Design review of a minibinder against Cj1642

The target was Cj1642, a nucleoid-associated protein from Campylobacter jejuni subsp. jejuni serotype O:2. The site comprised helical stretches near both ends of its chain and the adjoining terminal loops.

Target sequence: MDFSKMGELLNQVQEKAKNIELELANREFSAKSGAGLVKVSANGKGEIIDVSIDDSLLEDKESLQILLISAINDVLAMVAQNRSSMANDVLGGFGGMKL

The starting binder had 94 residues and met the target through its first two helices: SVEEFIELAEAILEIGEYLIEQLREIFKKHKEDYGEKDYEKDFEFLMAIVKALLIIVLRIAFGDRVDKQIEKVYEIFKKELKKKFDAVIEEVKN

Backbone model:
Amino acid sequence: MDFSKMGELLNQVQEKAKNIELELANREFSAKSGAGLVKVSANGKGEIIDVSIDDSLLEDKESLQILLISAINDVLAMVAQNRSSMANDVLGGFGGMKL
Amino acid sequence: SVEEFIELAEAILEIGEYLIEQLREIFKKHKEDYGEKDYEKDFEFLMAIVKALLIIVLRIAFGDRVDKQIEKVYEIFKKELKKKFDAVIEEVKN
């Protein structure tokens, strides 16, 4: 019957999924805190890949801890937002505009 | 978050319901030549699409740790979509 239409939809879903893991690993996000005294980078999978700390913080443990937490939380939020955006893009391919 | 999980899952349920409405015209065309196995085959394809969407979308958003939650959601959606699927068949036959 209309087997080809249903199979076409399934193929579209599977095709969109094929490269998602690679796309996540290839995306990079960074966040700064303390006007750039701390910078943290992560990939789309949420792995931290770089941390940059200004030398002025190495004698101020409390400030360093606060600024690290801030930058880490910010970059993890960017990763989560990107994963949410990619999930919604898959839904948009089926005309789902409900999100 | 739990709220985002629910919103994404509900969007997928709405896609499933939309797909059932698309089948209405097919059921009208084949009112006289569809048997129980033809309807069953169409439902199995519908549920294959719904399952693929649930796995892909929710794993993209939340990773592999939600697999048990995905399975539970799939079973709930299967029951809900079956009811609506059967209702469309009965409407076409009347």

All structures and outcomes described here are predictions from a structural model and have not been verified by experiment. Each design was made from, and compared with, the best one up to that point, called the reference. Replacements were always in the binder.

The first design changed L to K at position 53, in helix 2, where the leucine lay against the target's V13 and F94. The takeaway was that predicted binding deteriorated sharply. No reliable complex was obtained, probably because a charged amine is costly to bury between nonpolar side chains. The starting binder remained the reference.

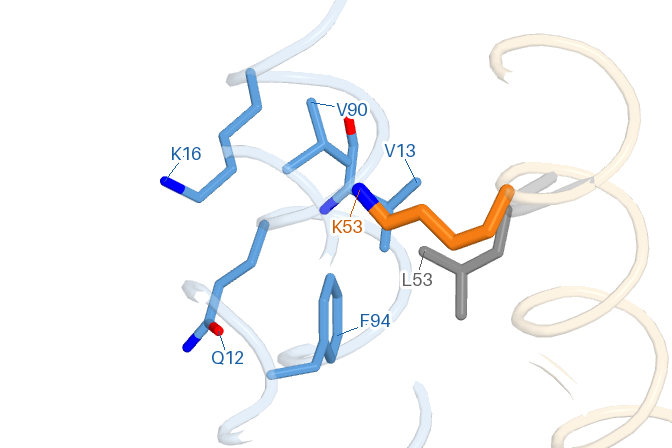
L to K at position 53, overlaid on the reference pose, with the old side chain gray, the new one orange and target residues including V13 and F94 blue. Throughout, dashed lines are the polar contacts of just the one model drawn; the description keeps to bonds found in a majority of the models.

The next replacement was A to E at position 11, in helix 1, where the alanine grazed the target's L91 and K98. The complex was predicted to form about as readily, and the replacement was not kept. E11 rested on the target's L91, perhaps using its carbon stem while leaving its charge in water.

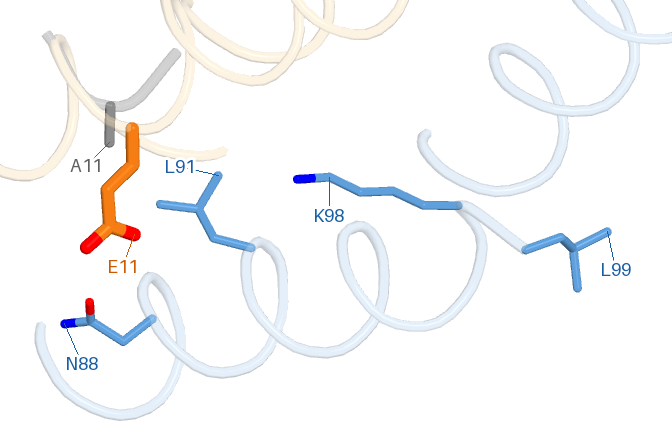
A to E at position 11, with target N88, L91, K98 and L99.

Another design combined I to A at position 12, F to I at position 45 and I to L at position 60. In helix 1, I12 touched the target's L91. In helix 2, F45 touched target F3 and M6, while I60 met target I20, M86 and A87 and made a backbone hydrogen bond to R83. Incorporating all three did not appreciably alter predicted affinity, so the reference stood. L60 additionally reached target L24, but A12 nearly lost L91 and I45 lost F3, so gains and losses may have cancelled.

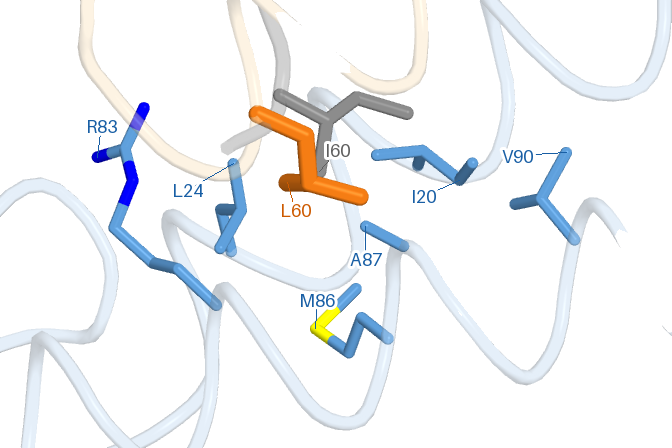
I to L at position 60, with target I20, L24, M86 and A87.

I to L at position 60 was then joined by E to R at position 7 and D to L at position 42. Neither E7, in helix 1, nor D42, in helix 2, had made lasting contact with the target. These replacements left a stronger predicted binder, which became the reference. R7 hydrogen-bonded to target N88, L42 settled against target F3, and L60 added packing with target L24 and R83, although the binder's E4 lost its hydrogen bond to S84. Extra nonpolar contact at widely separated points on helix 2 plausibly helped, but no single replacement could be credited.

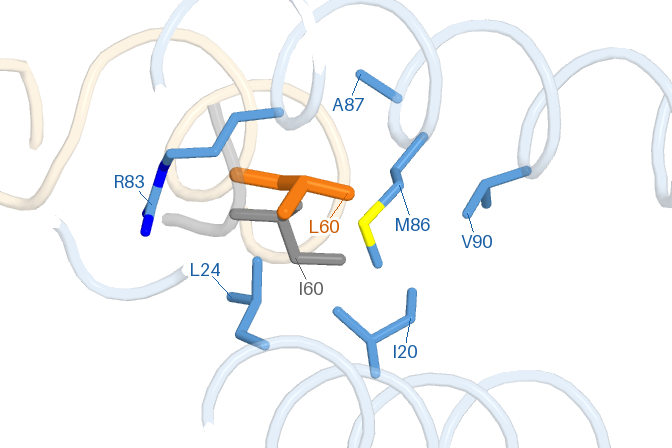
I to L at position 60, with target I20, L24, R83, M86 and A87.

Next came L to I at position 42, A to V at position 52 and L to S at position 60, all in helix 2. L42 had touched target F3, A52 had brushed target V13, and L60 had occupied the target patch around I20, L24 and M86. Predicted binding deteriorated greatly, and the design was dropped. It had no dependable bound arrangement. A small, polar serine would cover that patch poorly, though the other replacements may have contributed.

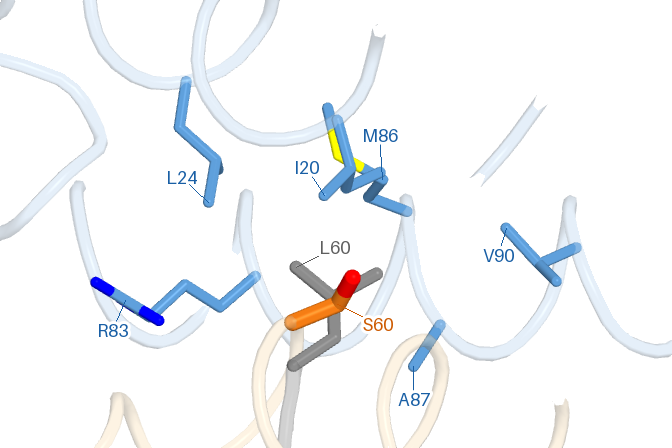
L to S at position 60, with target I20, L24, M86 and A87.

The following design changed L to I at position 8, in helix 1 against the target's L91, and L to I at position 60, in the patch just described. The complex was expected to form less readily, and both leucines stayed. I8 still touched L91, whereas I60 lost its packing with target L24 and R83. Leucine, which branches farther from the backbone, seemed to fit position 60 better, though an effect at position 8 could not be excluded.

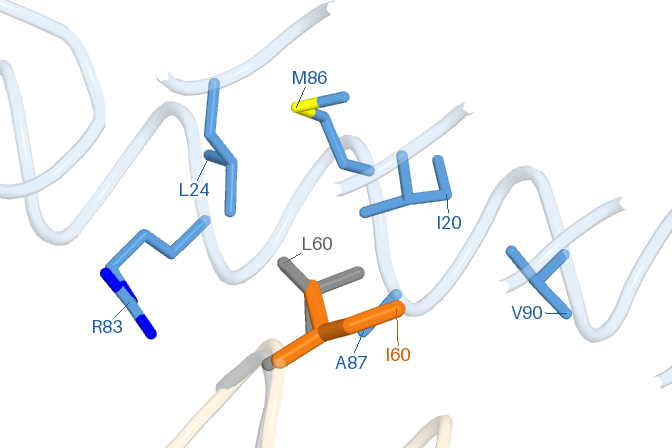
L to I at position 60, with target I20, L24, R83 and M86.

H to R at position 30 was paired with L to N at position 53. H30, in a binder loop, had hydrogen-bonded to target D2, and L53 had contacted target V13 and F94. Incorporating the pair greatly reduced predicted affinity, and it was set aside. R30 found no stable partner, N53 kept only F94, and helix 1 lost contacts with target L9, L91 and G95. As with lysine, polarity at position 53 was a likely cause, here confounded by the lost loop bond.

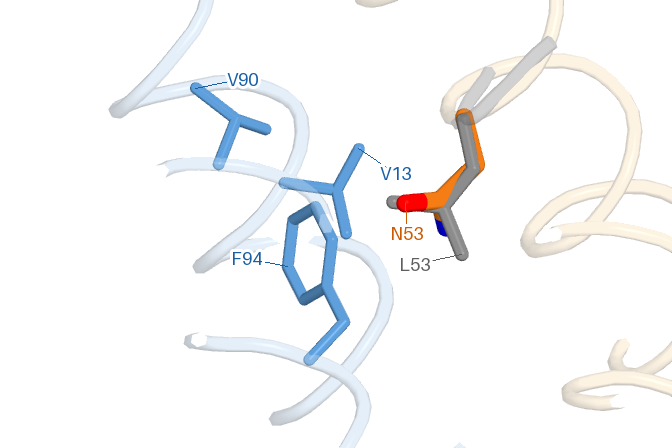
L to N at position 53, with target V13, V90 and F94.

A to L at position 11 replaced an alanine that by now sat against the target's L91. This left a weaker predicted binder, so alanine stayed. L11 also touched L91, and the contacts did not explain the decline. Since glutamate had been tolerated on the earlier reference, size alone was a doubtful explanation.

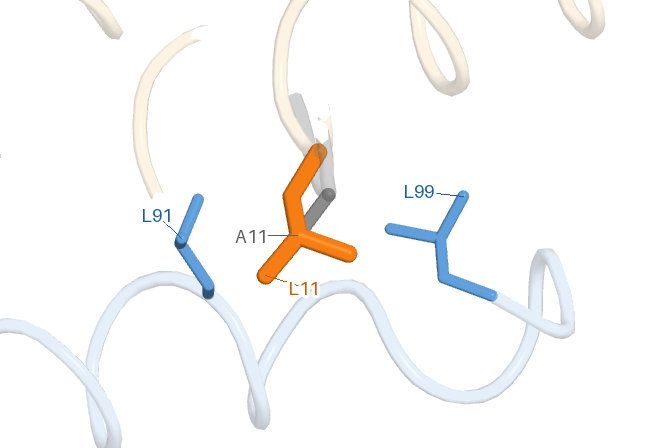
A to L at position 11, with target L91 and L99.

The next design changed Q to F at position 22, L to K at position 42 and A to G at position 61. Q22, in helix 1, had touched target L99, L42 had touched target F3, and A61, in helix 2, had skimmed target R83 and A87. The predicted result was poorer binding, and nothing was carried forward. F22 added target M6, and K42 and G61 kept their predecessors' partners, but the binder's L19 and L23 left L99 and its Y18 lost a hydrogen bond to the target's M97 backbone. Charge beside F3, a helix loosened by glycine or the rearranged contacts could each have been responsible.

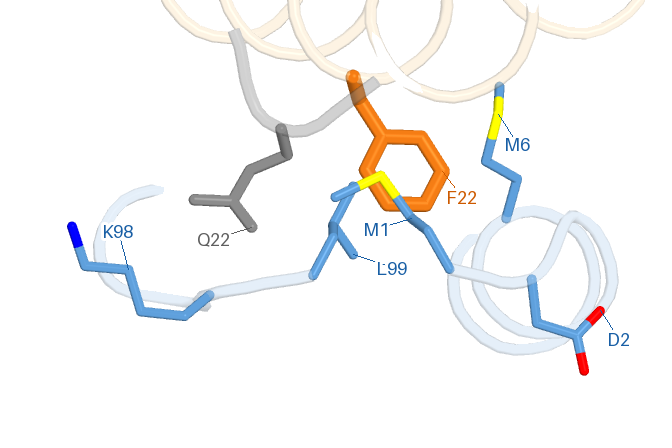
Q to F at position 22, with target M1, M6, K98 and L99.

L to K at position 42, beside target F3, was also tried with Q to M at position 22 and L to H at position 23, where both old residues touched target L99. The complex was predicted to form far less readily, and the reference held. M22 and K42 retained their contacts, but H23 lost L99 and only grazed target M6. Helix 1 also lost contacts with target L91, G95 and M97. Trading two leucines for polar residues probably weakened the nonpolar surface facing the target's termini.

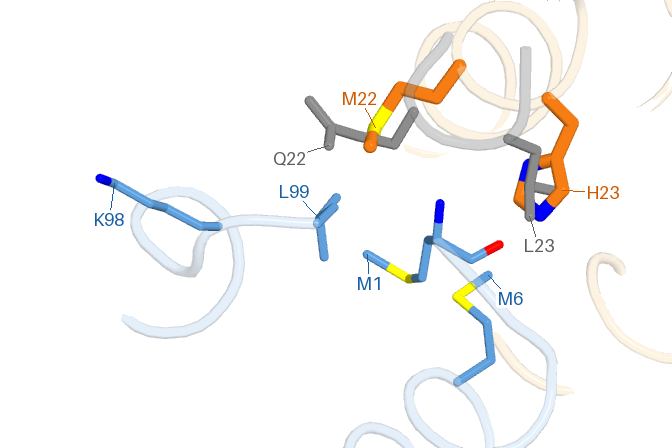
Q to M at position 22 and L to H at position 23, with target M1, M6, K98 and L99.

I to M at position 12 came with F to L at position 45. I12 had contacted target L91, and F45 target M6 and G7. Incorporating them left computed affinity about the same, and the design was not adopted. M12 was only just in reach of L91, while L45 met target F3 and M6. The binder's Q22 and L23 lost target L99, but gains elsewhere, including a hydrogen bond to target S84, may have compensated.

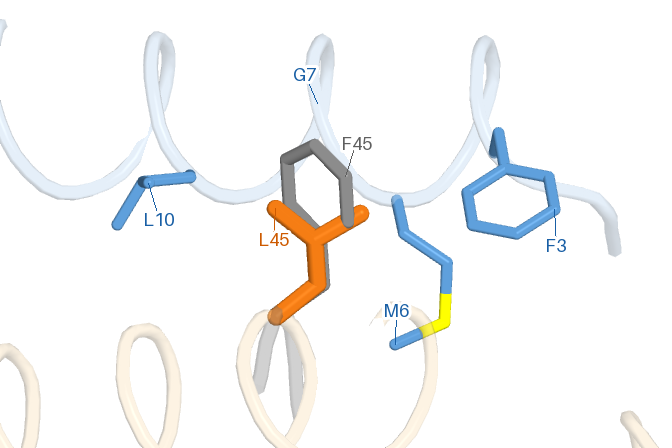
F to L at position 45, with target F3, M6, G7 and L10.

On its own, I to V at position 12 shortened a side chain that lay on the target's L91. It left an about equally good binder in the predictions, with no change of reference. V12 made only marginal contact with L91, suggesting, as alanine and methionine had, that this position contributed little.

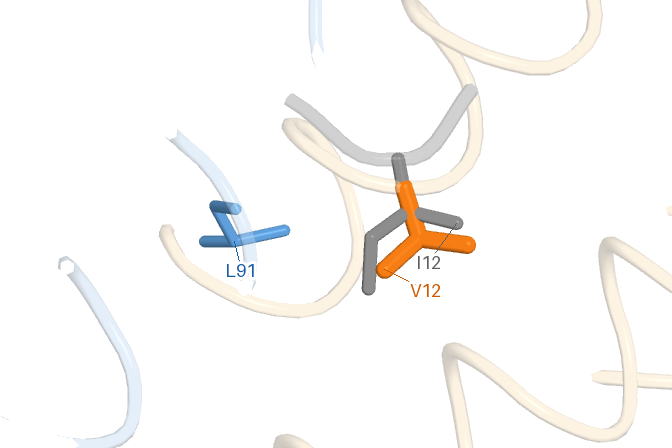
I to V at position 12, with target L91.

In helix 2, D to V at position 38, K to Q at position 41 and A to Y at position 61 were made together. D38 had lightly touched target F3, K41 had leaned on it, and A61 had skimmed target R83 and A87. Modelled binding deteriorated severely, and the design was discarded. V38 still only brushed F3, Q41 lost it, and Y61 pressed against target S84 and A87. The binder's L19, Q22 and L23 all lost target L99. The bulky tyrosine may have shifted the binder, although its effect was not isolated.

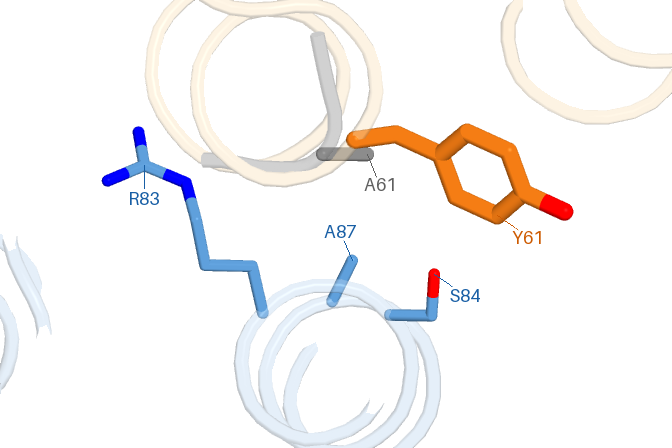
A to Y at position 61, with target R83, S84 and A87.

Another design changed I to V at position 15, Y to R at position 34 and L to S at position 60. I15, in helix 1, had touched target F94 and G95, the loop residue Y34 had hydrogen-bonded to target D2, and L60 had covered the patch around target I20 and L24. The complex was expected to form much less readily, so the reference stayed. The binder could not be placed with confidence. Both designs containing S60 had ended this way, implicating serine without proving it responsible.

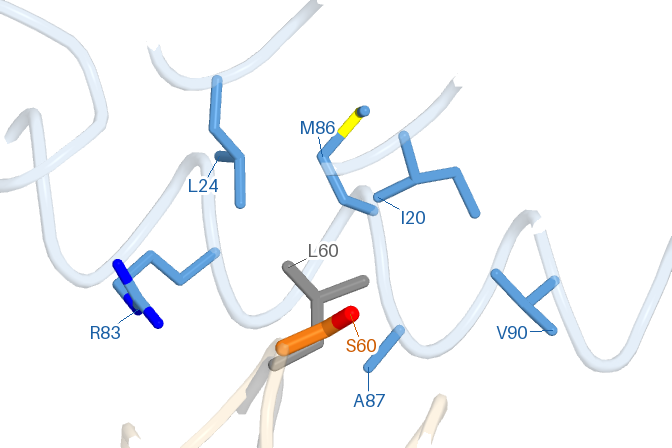
L to S at position 60, with target I20, L24, R83 and M86.

I to E at position 49 altered a helix 2 residue resting on the target's L9 and L10. Incorporating it cut predicted affinity steeply, and isoleucine was retained. No trustworthy pose emerged, most likely because the carboxylate would have to shed water against leucines that could not balance its charge.

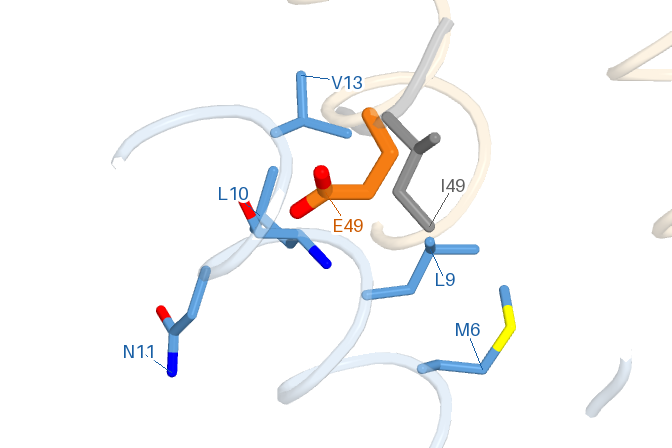
I to E at position 49, overlaid on the reference pose, with target M6, L9, L10 and V13.

I to L at position 56 reshaped a helix 2 side chain touching the target's V13, A17 and V90. The replacement left a stronger predicted binder and was carried into the reference. L56 kept A17 and V90 and met target K16 instead of V13. The binder's A52 now lay against V13 and its F45 against F3, although some contacts with target M97 and L99 were lost. Because the two side chains match in size, the gain probably came from shape.

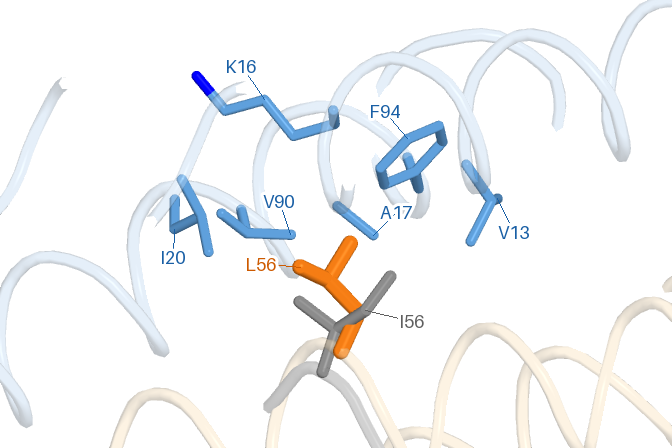
I to L at position 56, with target V13, K16, A17 and V90.

Y to N at position 18 was then combined with F to L at position 45. Y18, in helix 1, had lain against target L99 and hydrogen-bonded to its backbone, while F45 had touched target F3, M6, G7 and L10. The takeaway was that predicted binding improved, and this design became the reference. N18 only brushed target M97, and L45 kept F3 and M6. The binder's Q22 now touched target L99 and hydrogen-bonded to the backbones of M97 and L99. Removing the tyrosine may have let Q22 engage the target's tail, but neither replacement was tested alone.

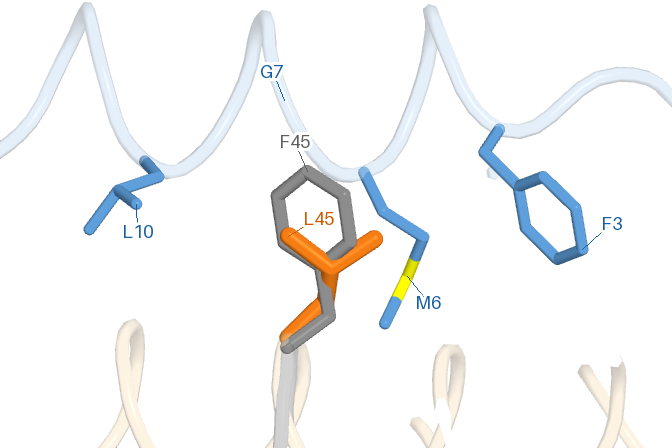
F to L at position 45, with target F3, M6, G7 and L10.

That design was the best overall, ranking far above the start with a confidently predicted interface. It carried R7, N18, L42, L45, L56 and L60: SVEEFIRLAEAILEIGENLIEQLREIFKKHKEDYGEKDYEKLFELLMAIVKALLILVLRLAFGDRVDKQIEKVYEIFKKELKKKFDAVIEEVKN

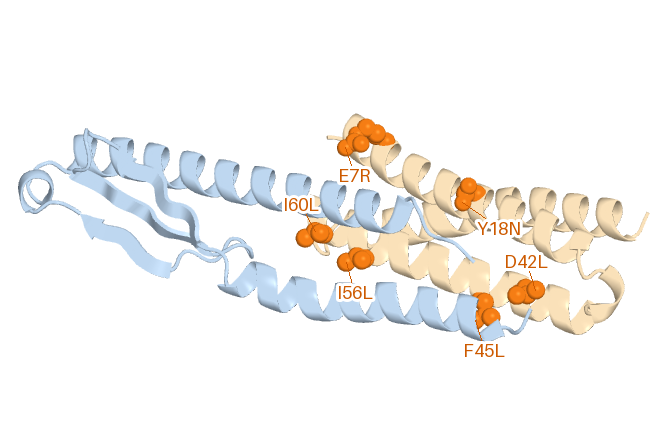
The final complex, with the target pale blue, the binder pale orange and side chains that differ from the start as orange spheres.

For this target, the predictions favored a continuous nonpolar face on binder helix 2. L42 and L45 covered target F3, I49 met target M6 and L10, L53 met target V13 and F94, L56 met target A17 and V90, and L60 occupied the target's I20, L24, M86 and A87 patch. Leucine was preferred over isoleucine at position 56, and probably at 60, while position 45 did not need an aromatic ring. On helix 1, the favored design placed A11 against target L91, I15 against target F94, and L19 and L23 against target L99. Hydrogen bonds ran from R7 to target N88 and from Q22 to the backbone of the target's tail, though their separate worth was untested. Position 12 was tolerant.

The predictions most clearly disfavored the charged residues tried at binder positions 49 and 53, and they also disfavored leucine at 11. Combined replacements gave less direct grounds to avoid asparagine at 53, serine at 60, lysine at 42, histidine at 23, and glycine or tyrosine at 61.